# Changing a minibinder against putative exodeoxyribonuclease 8

The target is putative exodeoxyribonuclease 8 PDDEXK-like domain-containing protein, possibly just one domain of it.

Target sequence: MITLLNGDYWGKEEILVQMESDEFYYGHLNKNALSSSSLKTLLKSPKSYRYIMKYGNNLDTPALRQGKLFHWMVLEPHKIDKIHFIDVASKTNKLYKEALTSHDEVYLEKEKMEAERLTDALLRNEAALKLLNKSEFEVPAIEMIQGFAVRGKADILKGDHLIDLKTSNELSTFRYSAEKYGYDLQAYIYKNLFKASKVTFLVIDKGSCDIGIFEASDEFIERGKDKFRQGIDLYKYFFVEDNDIDQYVMRGIL

Starting binder: MDIFDFLEFFEDILENDENEEIIEEIIERFIDEYPGDEDFQFGKNYILWKLIKSGRLKRFKHILER

The predicted pose of the binder on its target:
Amino acid sequence: MITLLNGDYWGKEEILVQMESDEFYYGHLNKNALSSSSLKTLLKSPKSYRYIMKYGNNLDTPALRQGKLFHWMVLEPHKIDKIHFIDVASKTNKLYKEALTSHDEVYLEKEKMEAERLTDALLRNEAALKLLNKSEFEVPAIEMIQGFAVRGKADILKGDHLIDLKTSNELSTFRYSAEKYGYDLQAYIYKNLFKASKVTFLVIDKGSCDIGIFEASDEFIERGKDKFRQGIDLYKYFFVEDNDIDQYVMRGIL
Amino acid sequence: MDIFDFLEFFEDILENDENEEIIEEIIERFIDEYPGDEDFQFGKNYILWKLIKSGRLKRFKHILER
Repeated sequence: MITLLNGDYWGKEEILVQMESDEFYYGHLNKNALSSSSLKTLLKSPKSYRYIMKYGNNLDTPALRQGKLFHWMVLEPHKIDKIHFIDVASKTNKLYKEALTSHDEVYLEKEKMEAERLTDALLRNEAALKLLNKSEFEVPAIEMIQGFAVRGKADILKGDHLIDLKTSNELSTFRYSAEKYGYDLQAYIYKNLFKASKVTFLVIDKGSCDIGIFEASDEFIERGKDKFRQGIDLYKYFFVEDNDIDQYVMRGIL
Repeated sequence: MDIFDFLEFFEDILENDENEEIIEEIIERFIDEYPGDEDFQFGKNYILWKLIKSGRLKRFKHILER
């Protein structure tokens, strides 16, 4: 049984069926279930979380677009032919804007070529292929964790081995990116959602196309657990108990 | 046939710009030999990716969607 943030009550089998729909997963649940990304936002700024809850998040940056195309090509390539690719230099071109009126998804041809470059490099690497082989892709889950509905979607699920697909601007510093982007929080959440015995990040360097394979240690997961608890405490305090968000103070020791 | 041997064979056929009927037959053979196999989803995605790269996705994708 799942109780969403808005108080709606769902049978778990029923909600999992609905989660196969992108509109339900990314639309409805975006506001009504916690995720690693929403908790990361909350940990960074309760005001930012409130803003996103009220006004939504319509970011369409080059990095987000590149990541989305790369994930589609690797994990859900059947979706690629539904994307309209247009051969113009930028999204400010009149032809790009006109295409948006008649197509749901419009990307630039150069964006397609860049995603293809990353995908080709990944699929030529034998270690990466071993992680992709005999796996399920884009698997949704939702659980009640510490009294709240938490959702996630596994990129690659290989039995009880969870593998998350990432791009990186610089592979040699991925450890610092993992802290910056809250991958420890993500790993903790996903380990619980999918009952995973192991969490691995499969990473491609966007410049060199070098492949990185990084495993989440027990210590990494434990740090994620601490972040999850802090995120839940913030959520309870400001959004369940409705305390004055203007009084929030981030504290720490440097 | 090992899934990787099959995919290598498929890639060789695509790179040599073989007859579309041959390509179609090979895809159908994948469907016939691997349904319900743990290799099926990976193999399907790999074939689709090679069809995207070769500009042939629209021609053959319907075979893999069923």

Every structure and effect below comes from a computer prediction of the complex, with nothing measured.

## Trial 1: p.Asn45Lys + p.Leu48Gln

This pair is expected to hurt, so the starting design remains the baseline. In the binder's helix 3, Asn45 hydrogen bonds to the backbone of target Leu75 and touches target Pro77, while Leu48 rests on target Pro77 and His78. The variant cannot be placed reliably. Lysine may be a poor stand-in for the short amide, or glutamine too polar for the two rings, but the effects cannot be separated.

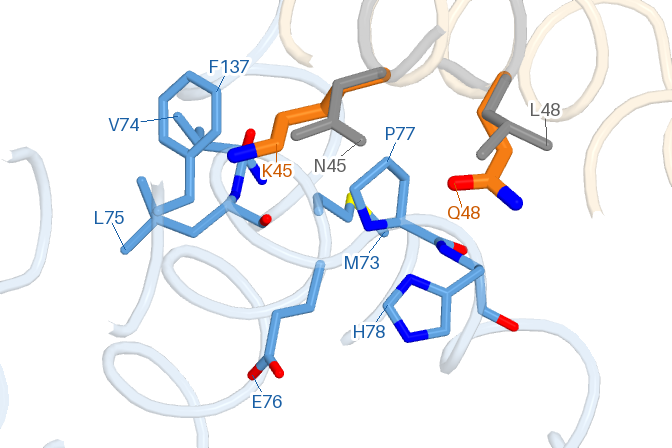
p.Asn45Lys + p.Leu48Gln overlaid on the baseline pose, with old side chains gray, new ones orange, and target residues, including Leu75, Pro77 and His78, blue. These views use one predicted model apiece and draw its polar contacts as dashes; the discussion ignores those that don't recur across predictions.

## Trial 2: p.Asp39Arg + p.Gln41Tyr + p.Lys61Arg

The calculation disfavors these changes, and they are dropped. In the baseline, binder loop residue Asp39 touches target Lys134, Gln41 in helix 3 meets target Phe137, and Lys61 in helix 4 forms a salt bridge with target Asp81. No dependable pose emerges afterward. Arginine at 39 would bring a positive charge beside the target's lysine, a plausible problem, though either of the other changes could contribute.

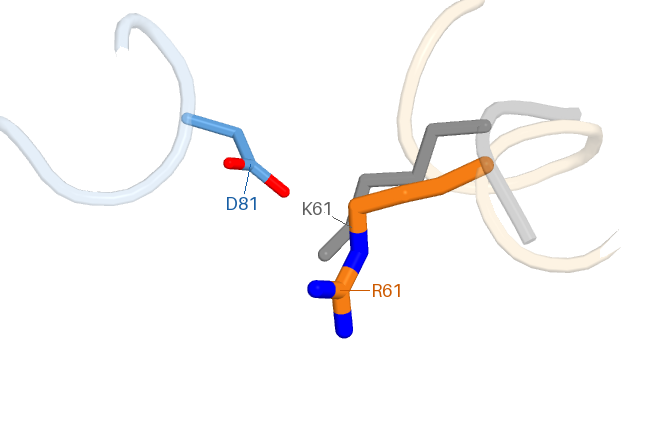
p.Lys61Arg overlaid on the baseline pose beside target Asp81.

## Trial 3: p.Glu38Gln + p.Asn45Gln + p.Trp49Phe

This set is predicted to make little difference and is not kept. In the binder's loop, Gln38 still touches target Lys134 but lacks the salt bridge that glutamate makes. The longer Gln45 hydrogen bonds to the backbone of target Val74 as well as Leu75, and reaches target Phe137. Binder Phe49 keeps the tryptophan's contacts with target Thr119, Asp120 and Leu123, adding Met73 and Glu116.

Elsewhere, binder Tyr46 meets target Leu123, and binder Glu11 pairs with target Arg124 while approaching the like-charged Asp120. Gains and losses may be cancelling.

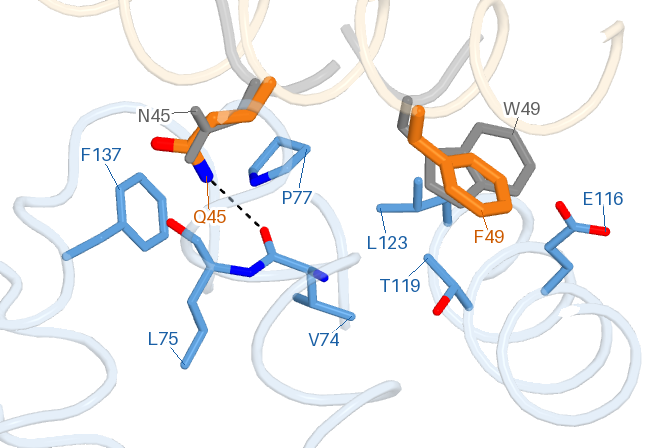
p.Trp49Phe + p.Asn45Gln with target residues including Val74, Leu75, Thr119 and Leu123.

## Trial 4: p.Phe4Trp + p.Lys61Phe

Together these are predicted to destabilize the complex, and the baseline stands. Phe4, in the binder's helix 1, lies against target Leu129 and Asn133, and binder Lys61 pairs with target Asp81. The variant's placement is uncertain. Phenylalanine cannot form that salt bridge, and the bulkier tryptophan might also crowd its site.

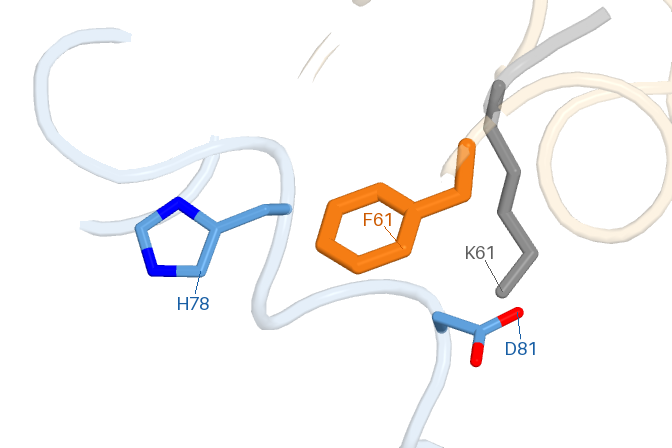
p.Lys61Phe with target His78 and Asp81.

## Trial 5: p.Leu48Trp

Tryptophan at 48 is expected to help, and it enters the baseline. This helix 3 position touches target Pro77 and His78 both before and after. With the partners unchanged, the likely gain is in how well they are covered: a broad indole suits the rings of proline and histidine. As the only change, it gets the credit.

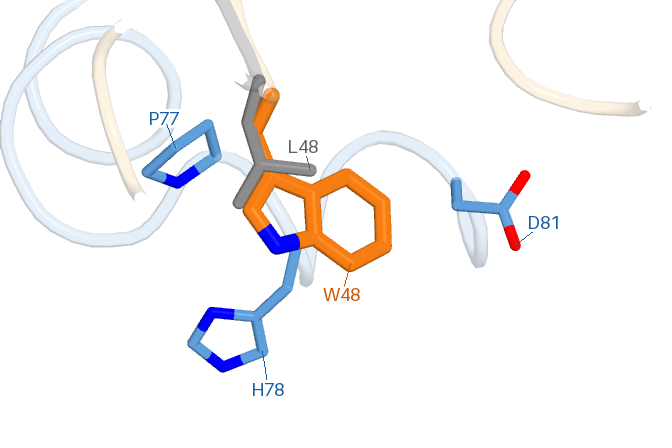
p.Leu48Trp with target Pro77, His78 and Asp81.

## Trial 6: p.Gln41His

Histidine at 41 is disfavored by the calculation, so glutamine stays. Either side chain reaches from helix 3 to target Phe137. The variant also loses a close approach between binder Lys53 and target Arg124, which should, if anything, ease repulsion. The contacts do not explain this result.

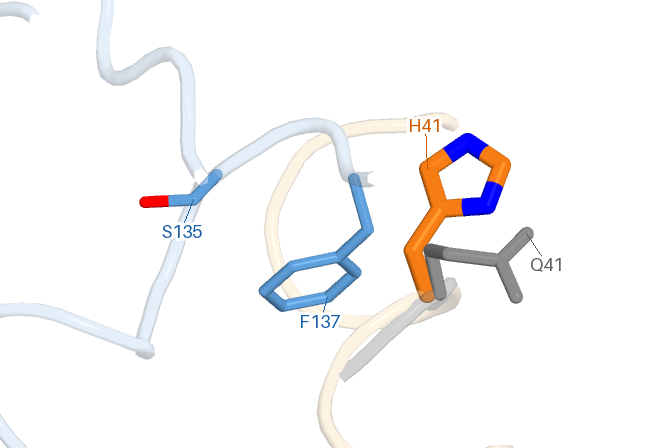
p.Gln41His with target Ser135 and Phe137.

## Trial 7: p.Asp39Leu + p.Phe42Leu + p.Tyr46Gly

This combination is expected to hurt badly and is discarded. In the baseline, binder Asp39 hydrogen bonds to the backbone of target Lys134, and Phe42 in helix 3 nestles among target Leu129, Leu132, Asn133 and Phe137. Binder Tyr46 has no consistent partner on the target.

The variant finds no convincing arrangement. A leucine side chain at 39 cannot hydrogen bond, leucine at 42 fills less space, and glycine at 46 could loosen helix 3, since glycine tends to weaken helices.

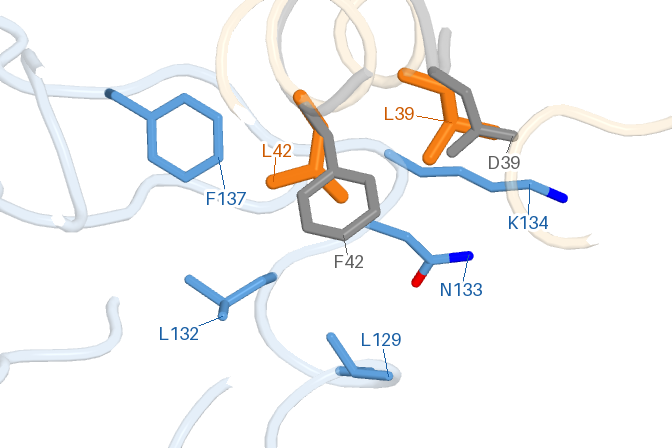
p.Phe42Leu + p.Asp39Leu overlaid on the baseline pose near target Leu129, Leu132, Asn133, Lys134 and Phe137.

## Trial 8: p.Glu38Asp + p.Tyr46Ile

The pair is predicted to stabilize the complex, and both changes carry forward. Binder Asp38 touches target Lys134 as the glutamate does, keeping the negative charge on a shorter side chain. Ile46 gives helix 3 a contact with target Leu123 that the baseline's tyrosine lacks. Meanwhile, binder Asp39 loses its packing and hydrogen bond with target Lys134. The new hydrophobic contact may outweigh that loss, but neither change is tested alone.

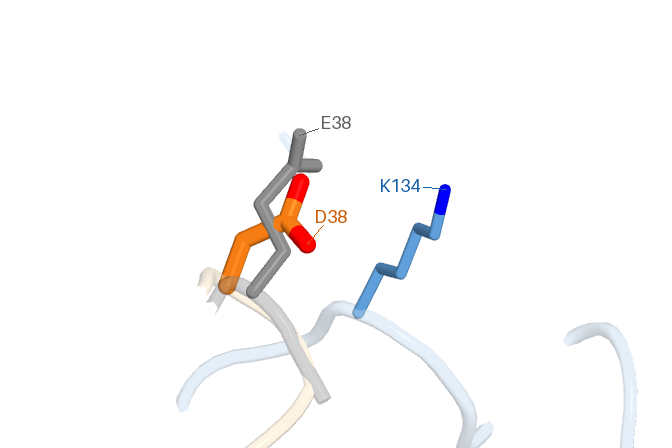
p.Glu38Asp beside target Lys134.

## Trial 9: p.Phe42Leu + p.Trp48Arg

The calculation strongly disfavors this pair, leaving the baseline as it is. It removes the binder's aromatic ring beside target Leu132 and Phe137 along with its indole over target Pro77 and His78, and the new contacts cannot be trusted. Given trial 5, trading the indole for a flexible, charged arginine is a reasonable suspect.

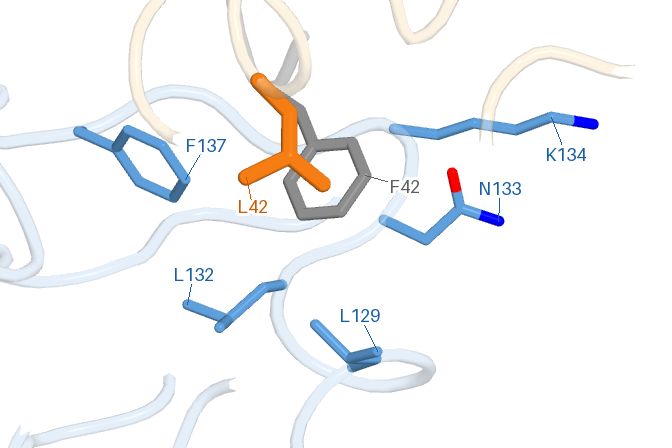
p.Phe42Leu with target Leu129, Leu132, Asn133, Lys134 and Phe137.

## Trial 10: p.Trp49Asn + p.Lys61Tyr

These changes are predicted to destabilize the complex severely, and neither is kept. Binder Trp49 spans Glu116, Thr119, Asp120 and Leu123 on a target helix, a surface that a small, polar asparagine is unlikely to cover. Tyrosine at 61 also gives up the charge that pairs with target Asp81. With no reliable model of the variant complex, either loss could be responsible.

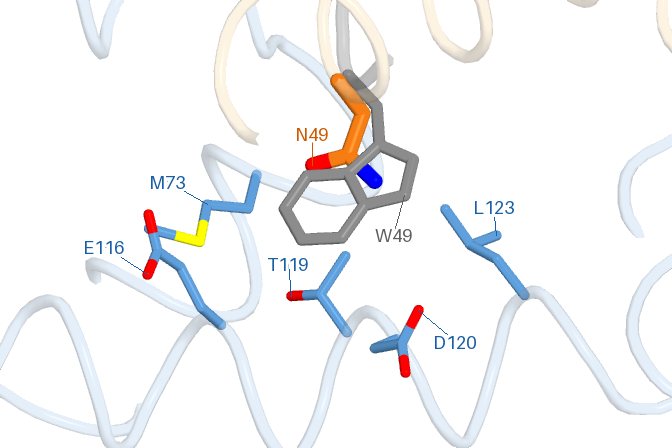
p.Trp49Asn overlaid on the baseline pose near target Met73, Glu116, Thr119, Asp120 and Leu123.

## Trial 11: p.Asp38His + p.Asn45Thr

Expected to hurt a great deal, this pair is set aside. The baseline has binder Asp38 against target Lys134 and binder Asn45 bonded to the backbone of target Leu75, whereas the variant has no settled position. Histidine removes a complementary charge. Threonine can hydrogen bond, but it is shorter than asparagine and branched near the backbone, so it may not reach.

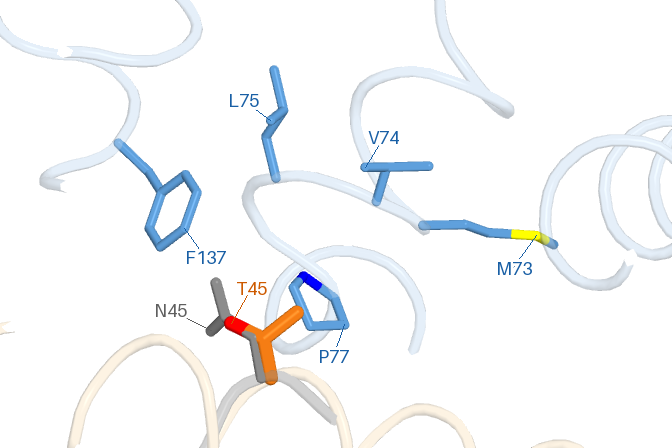
p.Asn45Thr overlaid on the baseline pose near target residues including Val74, Leu75 and Pro77.

## Trial 12: p.Asp39Asn

Asparagine at 39 is heavily disfavored by the calculation, and the baseline keeps aspartate. That binder loop residue only grazes target Asn133 and Lys134, yet swapping its acid for an amide leaves the docking uncertain. Losing charge near the lysine might matter, but such faint contacts do not account for so large an effect.

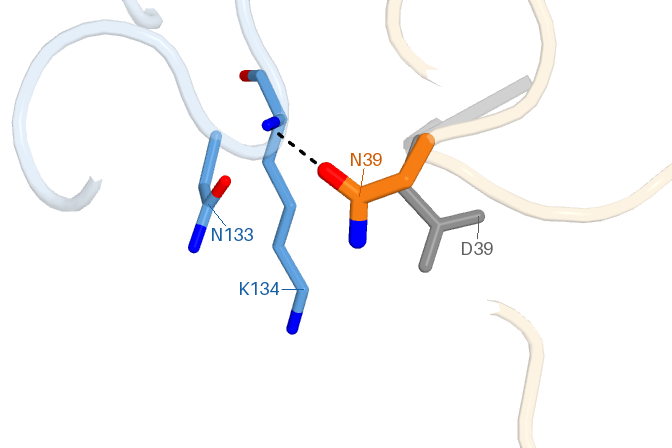
p.Asp39Asn with target Asn133 and Lys134.

## Trial 13: p.Asp39Asn + p.Trp49Phe

This pair is favored by the calculation and joins the baseline. Binder Asn39 now sits against target Asn133 and Lys134 and hydrogen bonds to the latter's backbone. Phe49 retains the tryptophan's partners and adds target Met73, as in trial 3. Binder Phe42 gains target Leu123, while binder Phe4 leaves target Leu129 and Asn133, and binder Gln41 leaves target Phe137.

Compared with trial 12, the only difference is p.Trp49Phe, so it drives the reversal in this background. Perhaps the smaller ring lets helix 3 settle in a way that brings the loop within reach. Whether Asn39 adds anything itself is not isolated.

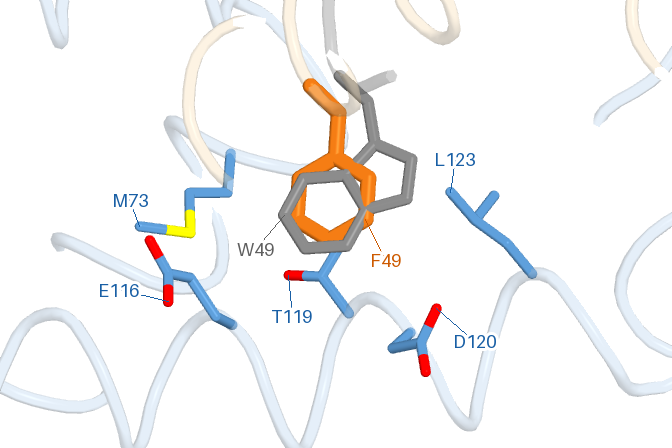
p.Trp49Phe with target Met73, Glu116, Thr119, Asp120 and Leu123.

## Trial 14: p.Ile31Val

Valine at 31 is predicted to be roughly neutral, and isoleucine stays. Neither residue, in the binder's helix 2, has a lasting contact with the target, so trimming a methyl group probably leaves the interface undisturbed.

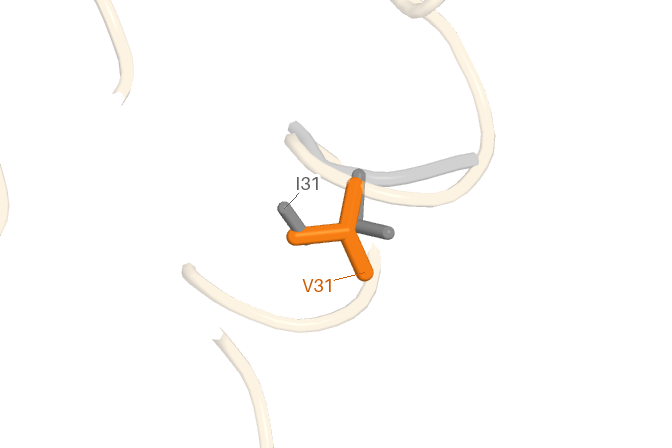
p.Ile31Val, with no target residue near enough to draw.

## Trial 15: p.Phe49Tyr + p.Lys53Trp

A large destabilization of the complex is predicted, and both changes are dropped. In helix 3, Phe49 occupies the patch around target Met73 and Leu123, while Lys53 forms a salt bridge with target Asp120. The variant yields no trustworthy pose. Tyrosine might bury a hydroxyl without a partner, while tryptophan replaces a complementary charge with bulk just one turn away.

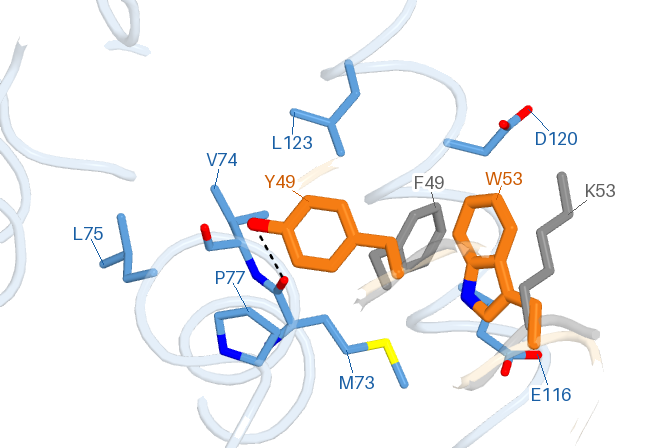
p.Phe49Tyr + p.Lys53Trp with target residues including Met73, Glu116, Asp120 and Leu123.

## Trial 16: p.Asp17Gly + p.Phe42Leu + p.Leu57Val

The combination is expected to help and becomes the baseline. Binder loop position 17 has no regular target contact before or after, and Val57 in helix 4 touches target Asp81 as leucine does. Binder Leu42 keeps target Leu132 and Phe137 but gives up Leu123, Leu129 and Asn133.

Around it, binder Asn39 gains a hydrogen bond to target Asn133, Gln41 returns to target Phe137, and Ile46 regains target Leu123. A smaller residue at 42 may let its neighbors close in, though no single change can be credited. The same leucine appears in trials 7 and 9, so those results probably reflect the accompanying changes or the earlier background.

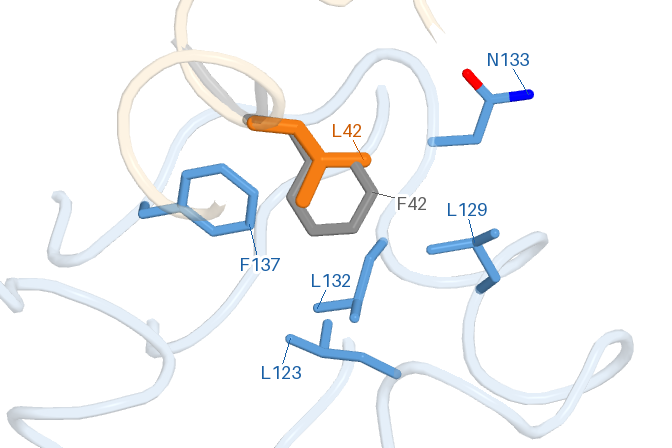
p.Phe42Leu with target Leu123, Leu129, Leu132, Asn133 and Phe137.

## The resulting design

The best design overall comes from trial 16 and carries p.Asp17Gly + p.Glu38Asp + p.Asp39Asn + p.Phe42Leu + p.Tyr46Ile + p.Leu48Trp + p.Trp49Phe + p.Leu57Val. The calculation favors it over the start by a wide margin and models its interface with confidence.

Final binder: MDIFDFLEFFEDILENGENEEIIEEIIERFIDEYPGDDNFQLGKNIIWFKLIKSGRVKRFKHILER

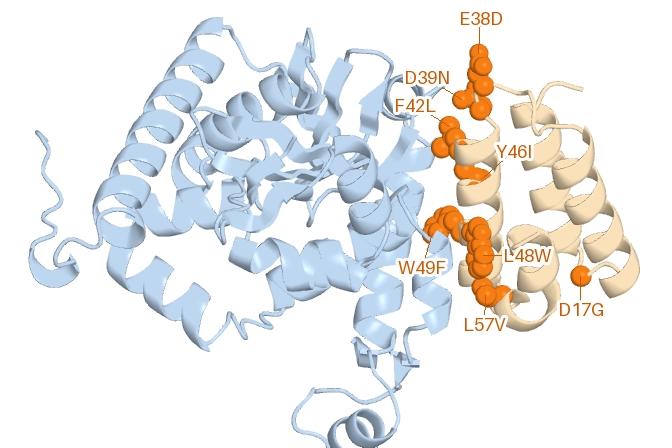
The whole final complex, with the target pale blue, the binder pale orange, and side chains that differ from the start as orange spheres.

## What this target wants from a binder

The predictions favor an interface carried by the binder's helix 3. The best-supported choices are tryptophan at 48, over target Pro77 and His78, and phenylalanine at 49, against target Met73 and Leu123, at least alongside binder Asn39. Aliphatic side chains complete that face, with Leu42 on target Leu132 and Phe137, Ile46 on target Leu123, and the untested Ile52 on target Pro77 and Ile80.

Polar residues accompany this packing. The favored binder keeps Asn45 for the backbone of target Leu75 and glutamine rather than histidine at 41. Its loop presents Asp38 and Asn39 to target Lys134, and its Lys53 and Lys61 pair with target Asp120 and Asp81, respectively.

The predictions disfavor variants with glutamine or arginine at 48, asparagine or tyrosine at 49, lysine or threonine at 45, glycine at 46, or aromatics replacing the lysines at 53 and 61. All of those arrive with other changes, so treat them as cautions. Also avoid judging a change from a single background: Asn39 and Leu42 each appear in strongly disfavored variants and in the most favored design.